Thioredoxin offers an antibody an awkward mixture of chemistry. Much of the site is apolar, with a tryptophan and a proline in one loop and more greasy side chains on the neighbouring helices and loops. Among them stands an arginine, whose positive charge needs an answer, and close by are acidic side chains that would repel a negative one. The loops also expose backbone groups that can hydrogen-bond. A binder has to cover the greasy surface without leaving these polar groups unsatisfied. The tryptophan belongs to the WCGPC motif, thioredoxin's redox-active site.

Everything reported here, structures and effects alike, is the output of a structure prediction model; binding itself has not been measured.

Target, thioredoxin from Stachybotrys: MTVHNIQSFQDYKDTLSAHPNVLIDFYATWCGPCKVIAPLLVQCGPYPSTSTHSNEDKFKDIYFAKVDIEEVPDLATELGIRAMPTLVLFKNGEKLEETVGPNPTTLPSFIQKAL
Starting antibody Fv, heavy and light chains: VH: QVQLQQSAAELARPGASVKMSCKASGYTFTYYSIHWIKQRPGQGLEWIGYIHTDSGDTEYNQKFRDKTTLTADKSSSTAYMQLSSLTSEDSAVYYCARSFLLNAPIDYWGQGTLVTVSA VL: QAVVTQESALTTSPGETVTLTCRSSTGAVTEFGYANWVQEKPDHLFTGLIGGTSYRLPGVPARFSGSLIGDKAALTITGAQTEDEAIYFCALYVDGEWVFGGGTKLTVL

Predicted structure:
Amino acid sequence: MTVHNIQSFQDYKDTLSAHPNVLIDFYATWCGPCKVIAPLLVQCGPYPSTSTHSNEDKFKDIYFAKVDIEEVPDLATELGIRAMPTLVLFKNGEKLEETVGPNPTTLPSFIQKAL
Amino acid sequence: QVQLQQSAAELARPGASVKMSCKASGYTFTYYSIHWIKQRPGQGLEWIGYIHTDSGDTEYNQKFRDKTTLTADKSSSTAYMQLSSLTSEDSAVYYCARSFLLNAPIDYWGQGTLVTVSA
Amino acid sequence: QAVVTQESALTTSPGETVTLTCRSSTGAVTEFGYANWVQEKPDHLFTGLIGGTSYRLPGVPARFSGSLIGDKAALTITGAQTEDEAIYFCALYVDGEWVFGGGTKLTVL
Repeated sequence: MTVHNIQSFQDYKDTLSAHPNVLIDFYATWCGPCKVIAPLLVQCGPYPSTSTHSNEDKFKDIYFAKVDIEEVPDLATELGIRAMPTLVLFKNGEKLEETVGPNPTTLPSFIQKAL
Repeated sequence: QVQLQQSAAELARPGASVKMSCKASGYTFTYYSIHWIKQRPGQGLEWIGYIHTDSGDTEYNQKFRDKTTLTADKSSSTAYMQLSSLTSEDSAVYYCARSFLLNAPIDYWGQGTLVTVSA
Repeated sequence: QAVVTQESALTTSPGETVTLTCRSSTGAVTEFGYANWVQEKPDHLFTGLIGGTSYRLPGVPARFSGSLIGDKAALTITGAQTEDEAIYFCALYVDGEWVFGGGTKLTVL
């Protein structure tokens, strides 16, 4: 029921191979704004819809994952992450979009680009 | 133990250029970035810019963009800063400092390189 | 161009709690400023203390803490020690660039 925690470069590759649409939340413990984004991704995760709010149903085909950037520095280097917070959207194993410093109100429209 | 070892003091004439170095040890150089900071007596600290050591991508304080060139050599784990068209305003101590990303904490600092510009 | 302002000097005594502040000319300091605090000791010895407003860097004594107080970033030293006598700089991340304050000279008598 949680956002998948990617713990290695290999886990990242396996995640992209297993899921056609992936959103990765890159975070760090020193990043206060990252803590605002994390709860919103939990709400968008693959849960059964028990509410009239359509966000959970819209994004049922998006696999949500997170990475503590400092625990996987080889991935941060490979993806060219420059600043926090960063969200990266993948479609069929390829990077589709990236946003640095997203705010909660633009998050749904960003995620919709993978659909 | 993370260490940033900077090159020796420079004495230069107005109009010349100097290039100083910052050699990193005790960590994987390409996983971290390097900031450069200027300290003049009585002027506090000024952020000059930043280099992502793996890609060579840079960000500059607009004030220093035409003055400075930042580079990195991955094979020697060394970052460089070149100052051009020197004036007396460039006399200062220059520091390199490490962070994981542009807005990450700035954790380890080099010992500084003194540049003196005099006629 | 953003200006970051700090107290020029503060005096405290061993065992006292002292708070240094960091103000931005562009508005209130928030978590998006990623406030950093750096200690300078004699002979240009710089040590990072705090980043991301409140994240204490590894090896930094627990008496150092960072926070937001009102519109400012703050560094609090709880139970100051004589070796804390130093110059403390804050830096704020503003529009993709770092801006340092003028530094606060802390004297511990």

Residues are numbered sequentially along each chain. In the starting model, heavy-chain CDR-H3 supplies the centre of the interface. Heavy F100 lies against target I69, E70, P73 and A76, while heavy L101 reaches W30, I81, R82, A83 and M84. Heavy N103 touches W30 and A83 and hydrogen-bonds to the backbone of M84. In CDR-H2, heavy D57 forms a salt bridge with R82. The light chain covers W30, C31, G32 and P33, mainly through E31, F32 and Y34. Each round below makes one or two changes to the running best, which at first is this starting design.

Round 1 pairs heavy P105S, in CDR-H3, with light F32M, in CDR-L1. With P105S/F32M installed, the binder is predicted to prove far inferior, and the running best stays as it is. Heavy P105 had rested on target W30 and light F32 on P33; the model places neither replacement with confidence. The likely cost is the loss of two rigid apolar contacts, although the pair does not show which matters more.

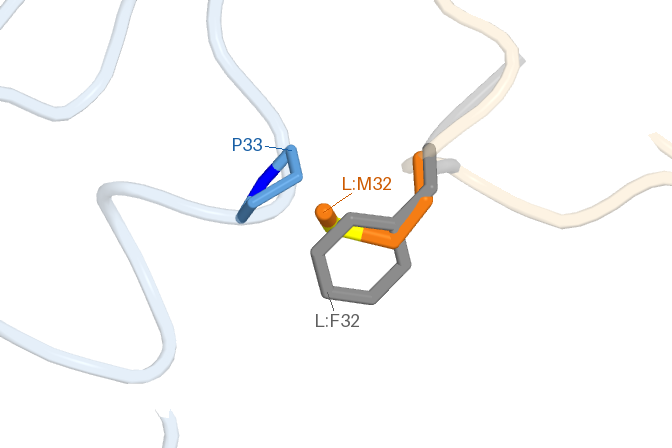
Light F32M beside target P33, with the old side chain in gray, the new one in orange and the target in blue. The close-ups each come from a single predicted structure, whose polar contacts are dashed; the text goes by what most predictions agree on, which may be fewer bonds.

Round 2 changes light G52, in CDR-L2, to leucine. G52L: a much worse binder, by prediction, so the change is dropped. The glycine only grazes target W30, and the leucine that replaces it has no reliable position in the model. A bulky side chain probably fits poorly here, apolar or not.

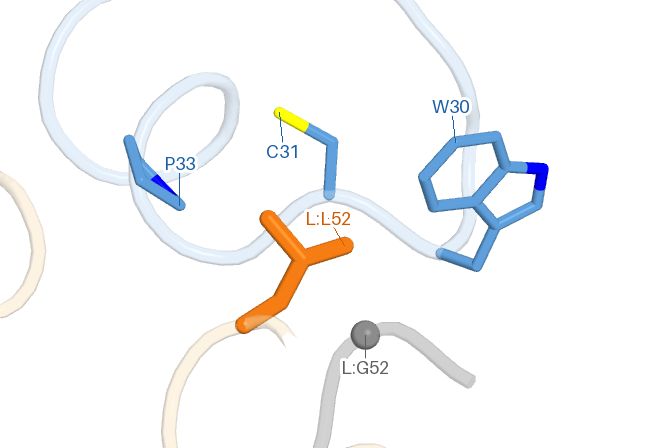
Light G52L near target W30, C31 and P33.

Round 3 combines heavy S55E, in CDR-H2, with light G52P. For binding to the target, S55E/G52P is predicted to be strongly harmful, and it is not kept. On paper both residues gain: heavy E55 replaces a hydrogen bond to target R82 with a salt bridge, and light P52 now lies against W30. Elsewhere, however, heavy L101 and heavy N103 both let go of W30, and heavy F100 loses A76. The new contacts may come at the expense of the CDR-H3 packing, but the two changes cannot be separated.

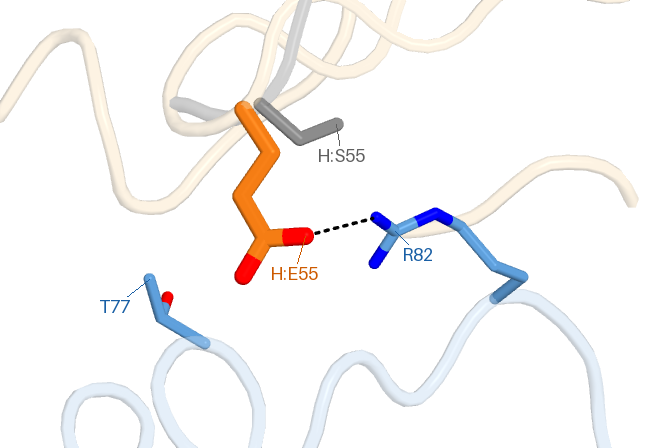
Heavy S55E near target T77 and R82.

Round 4 lengthens one acidic side chain, heavy D54E in CDR-H2, and replaces an aromatic one, light Y55Q in CDR-L2. With D54E/Y55Q installed, the binder is expected to prove about equivalent, and the running best is unchanged. Heavy E54 keeps the contact with target T77 and the same charge. Light Q55 still touches W30 and adds hydrogen bonds to T29 and to the backbone of W30, which may make up for the lost aromatic ring.

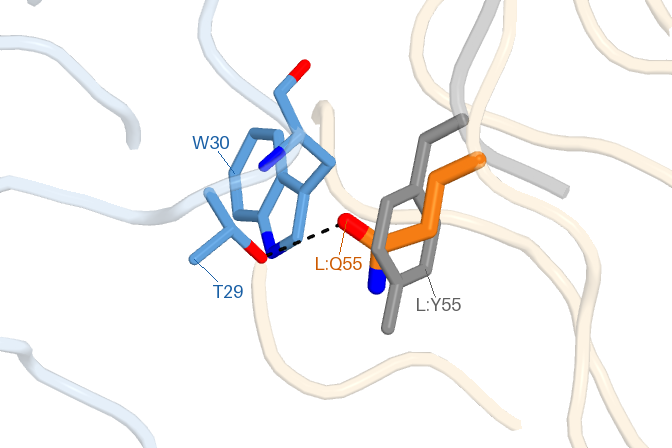
Light Y55Q near target T29 and W30.

Round 5 makes a single change in CDR-L1, light Y34V. Y34V: a much worse binder, according to the model, and it is set aside. The tyrosine lies against target W30, C31 and P33 and hydrogen-bonds to the backbone of M84. The valine makes no lasting contact, and heavy L101 and heavy N103 also come away from W30. Valine has neither the ring nor the hydroxyl, and is probably too small to fill the space.

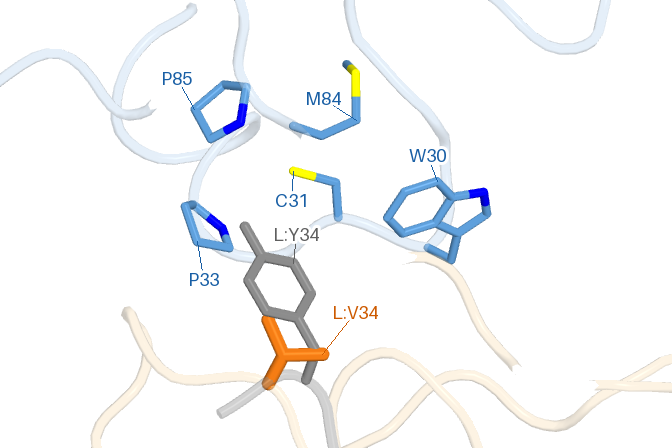
Light Y34V near target W30, C31, P33, M84 and P85.

Round 6 returns to CDR-L1 with light F32Y and adds light G96D in CDR-L3. For binding to the target, F32Y/G96D is predicted to be beneficial, and both changes are carried forward into a new running best. Light Y32 keeps the aromatic contact with target P33, and light D96 comes just within reach of R82. Yet heavy H52 and heavy D57 lose their contacts with R82 in this model, salt bridge included. An acidic group near the arginine is a plausible benefit, but the contacts do not fully explain the gain or divide it between the two changes.

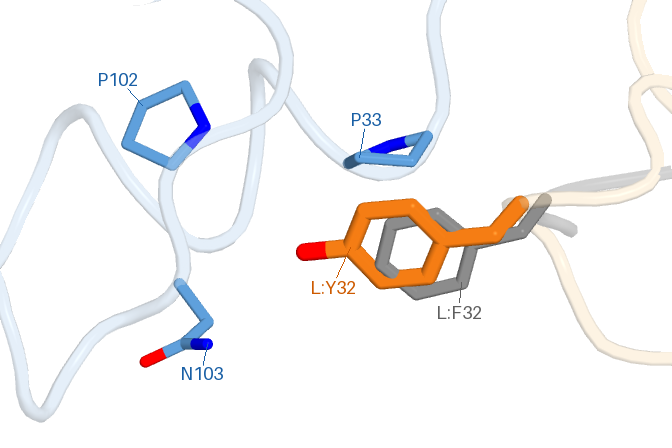
Light F32Y near target P33, P102 and N103.

Round 7 tests heavy L101I, in CDR-H3, together with light G52Y. With L101I/G52Y installed, the binder is modelled to prove inferior, and the running best stands. Heavy I101 keeps target W30, R82, A83 and M84 but loses I69 and I81. Light Y52 gains W30, C31 and P33 and a hydrogen bond to the backbone of M84, the same set of contacts that light Y34 makes in the running best. The newcomer may therefore compete for space already in use, while heavy N103 loses its hold on W30.

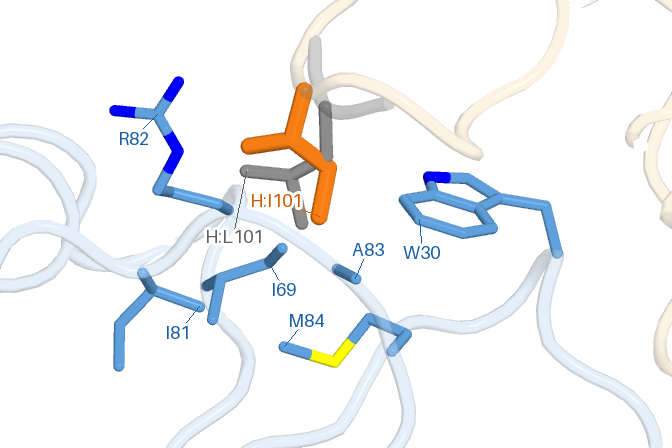
Heavy L101I near target W30, I69, I81, R82, A83 and M84.

Round 8 places a much smaller side chain at the same light-chain position, G52S. G52S: a worse binder, by prediction, and it is rejected. Light S52 does hydrogen-bond to the backbone of target W30 and touch its side chain, but heavy N103 loses W30, heavy F100 loses A76 and light E31 loses G32. The local gain seems not to repay these losses, which suggests that even a small side chain is unwelcome here.

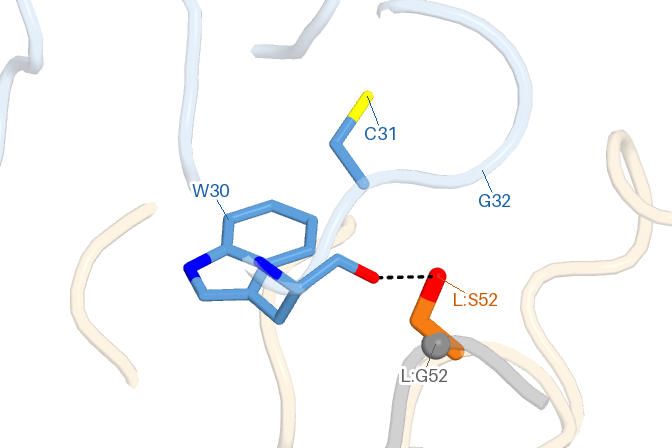
Light G52S near target W30, C31 and G32.

Round 9 removes the side chain of heavy D54, in CDR-H2, with D54G. For binding to the target, D54G is predicted to be beneficial, and it joins the running best. Heavy G54 now hardly meets target T77, but its neighbours do more: heavy H52 takes up T77, heavy D57 regains its salt bridge with R82, and the backbone of heavy T58 hydrogen-bonds to R82. Since this change is made alone, the gain belongs to it; the smaller residue probably lets the rest of the loop settle better.

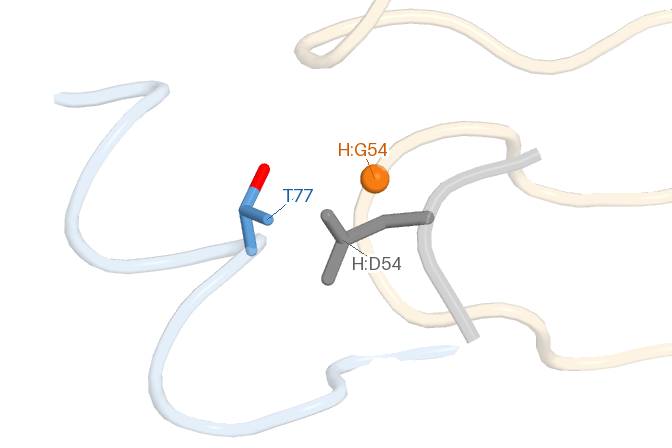
Heavy D54G near target T77.

Round 10 puts acids in place of two aromatic residues, heavy F100E in CDR-H3 and light Y34E in CDR-L1. With F100E/Y34E installed, the binder is computed to prove inferior, so neither change is kept. Heavy E100 hydrogen-bonds to target W30 and still touches I69, but it gives up P73 and A76 and brings a negative charge close to that of E70. Light E34 only skims W30, P33 and M84. Charge is a likely poor substitute for aromatic surface at these positions.

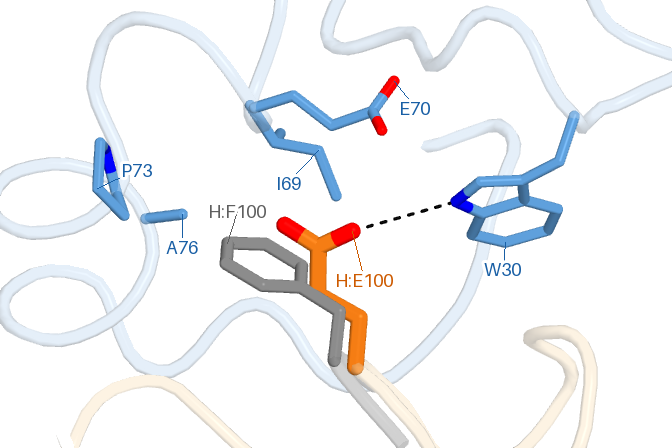
Heavy F100E near target W30, I69, E70, P73 and A76.

Round 11 changes heavy T58, at the end of the same CDR-H2 stretch, to histidine. T58H: no real change in predicted binding, and the running best remains. The hydrogen bond to target R82 comes from the backbone of residue 58, so it survives the new side chain. The histidine itself adds no contact, which fits the neutral result.

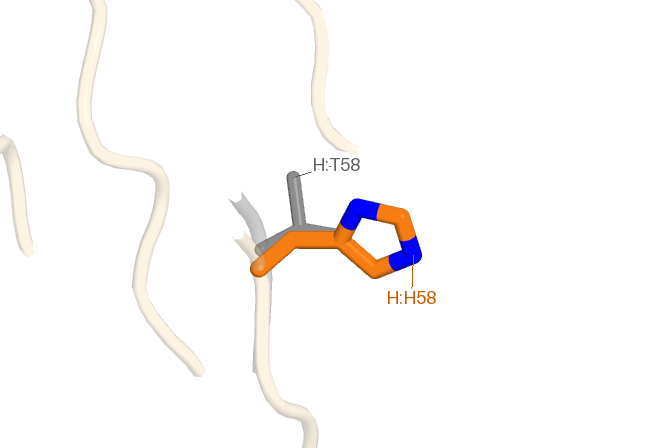
Heavy T58H, with no target residue close enough to be drawn.

Round 12 keeps both positions of round 10 aromatic, with heavy F100W and light Y34F. For binding to the target, F100W/Y34F is predicted to be largely inconsequential, and it is not adopted. Heavy W100 holds target I69, E70 and P73 and gains a hydrogen bond to E70, though it loses A76. Light F34 stays on W30, C31 and P33 but loses the hydrogen bond to the backbone of M84. These small gains and losses may cancel out.

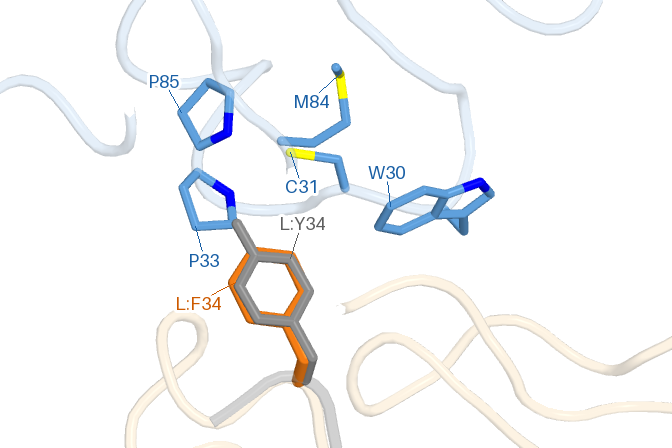
Light Y34F near target W30, C31, P33, M84 and P85.

Round 13 replaces a polar side chain in CDR-H3 with an apolar one of similar size, heavy N103L. With N103L installed, the binder is predicted to prove far inferior, and the change is discarded. Heavy L103 still touches target A83 but loses W30 and the hydrogen bond to the backbone of M84. Leucine cannot make that bond, which probably leaves a polar backbone group unsatisfied.

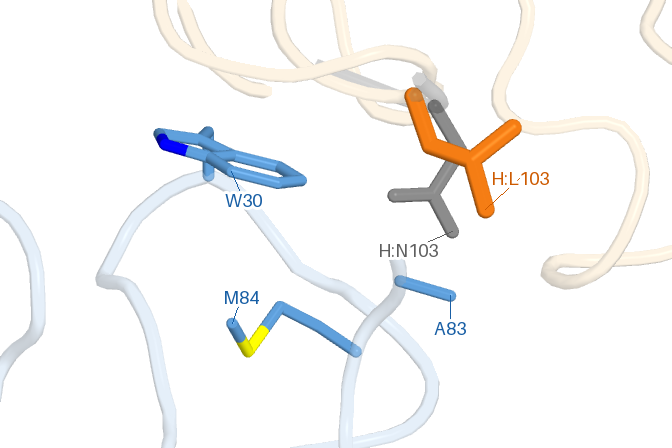
Heavy N103L near target W30, A83 and M84.

Round 14 enlarges two heavy-chain residues, G54L in CDR-H2 and L101F in CDR-H3. G54L/L101F: a much worse binder, in the model's estimate, so the running best is again unchanged. Both new side chains add contact, heavy L54 with target T77 and heavy F101 with W30 and I69. Meanwhile the backbone hydrogen bonds from heavy T30 to T77 and from heavy T58 to R82 disappear. The added bulk may push the loops out of place, though the pair does not reveal which residue is responsible.

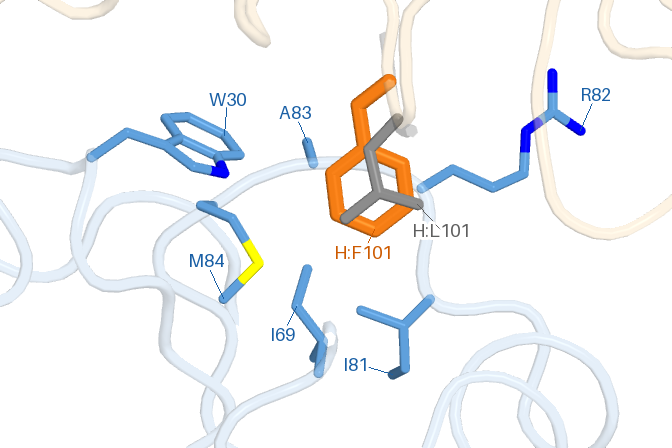
Heavy L101F near target W30, I69, I81, R82, A83 and M84.

The overall best is therefore the design from round 9, which carries light F32Y, light G96D and heavy D54G and is predicted to bind far better than the starting design. In its model, target R82 is met by three acids, heavy D57, heavy E59 and light D96.

Final design, heavy and light chains: VH: QVQLQQSAAELARPGASVKMSCKASGYTFTYYSIHWIKQRPGQGLEWIGYIHTGSGDTEYNQKFRDKTTLTADKSSSTAYMQLSSLTSEDSAVYYCARSFLLNAPIDYWGQGTLVTVSA VL: QAVVTQESALTTSPGETVTLTCRSSTGAVTEYGYANWVQEKPDHLFTGLIGGTSYRLPGVPARFSGSLIGDKAALTITGAQTEDEAIYFCALYVDDEWVFGGGTKLTVL

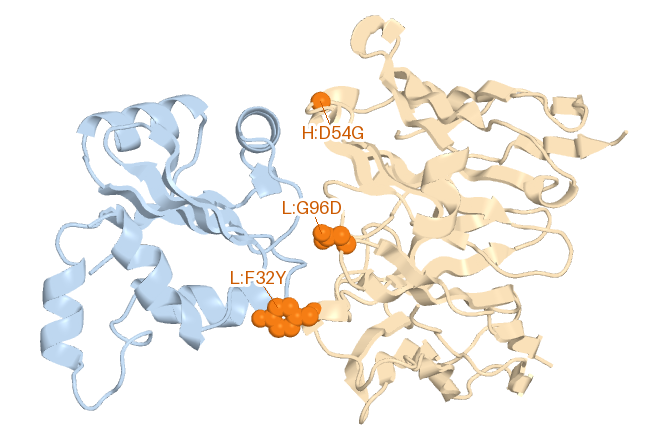
The whole final complex, with the target in pale blue, the binder in pale orange and the side chains that differ from the start as orange spheres.

Taken together, the predictions favor a binder that covers the greasy surface with aromatic and apolar side chains and saves its polar groups for specific partners. Light Y34 should stay aromatic, since valine alone is strongly disfavored. Heavy F100 also appears to need a large aromatic ring against I69 and P73, and an acid near E70 looks unwise, though both of its variants were tested in pairs. Heavy N103 needs its polar side chain for the backbone of M84. Light G52 is best left as glycine: leucine and serine each do harm alone, even though serine gains contacts. Heavy position 54 favors glycine; an acid is tolerated less well, and leucine is suspect but was tried only alongside L101F. Heavy L101 is best kept as leucine, with the same reservation, because neither isoleucine nor phenylalanine was tested alone. An aromatic residue at light 32 and proline at heavy 105 are sensible choices for P33 and W30, again on paired evidence. R82 calls for acidic partners, but the round with heavy S55E warns that one more salt bridge does not guarantee a better design. Heavy position 58 leaves some freedom, since its backbone does the work. The broader lesson is that a new contact counts for little if it disturbs those already holding W30, R82 and M84.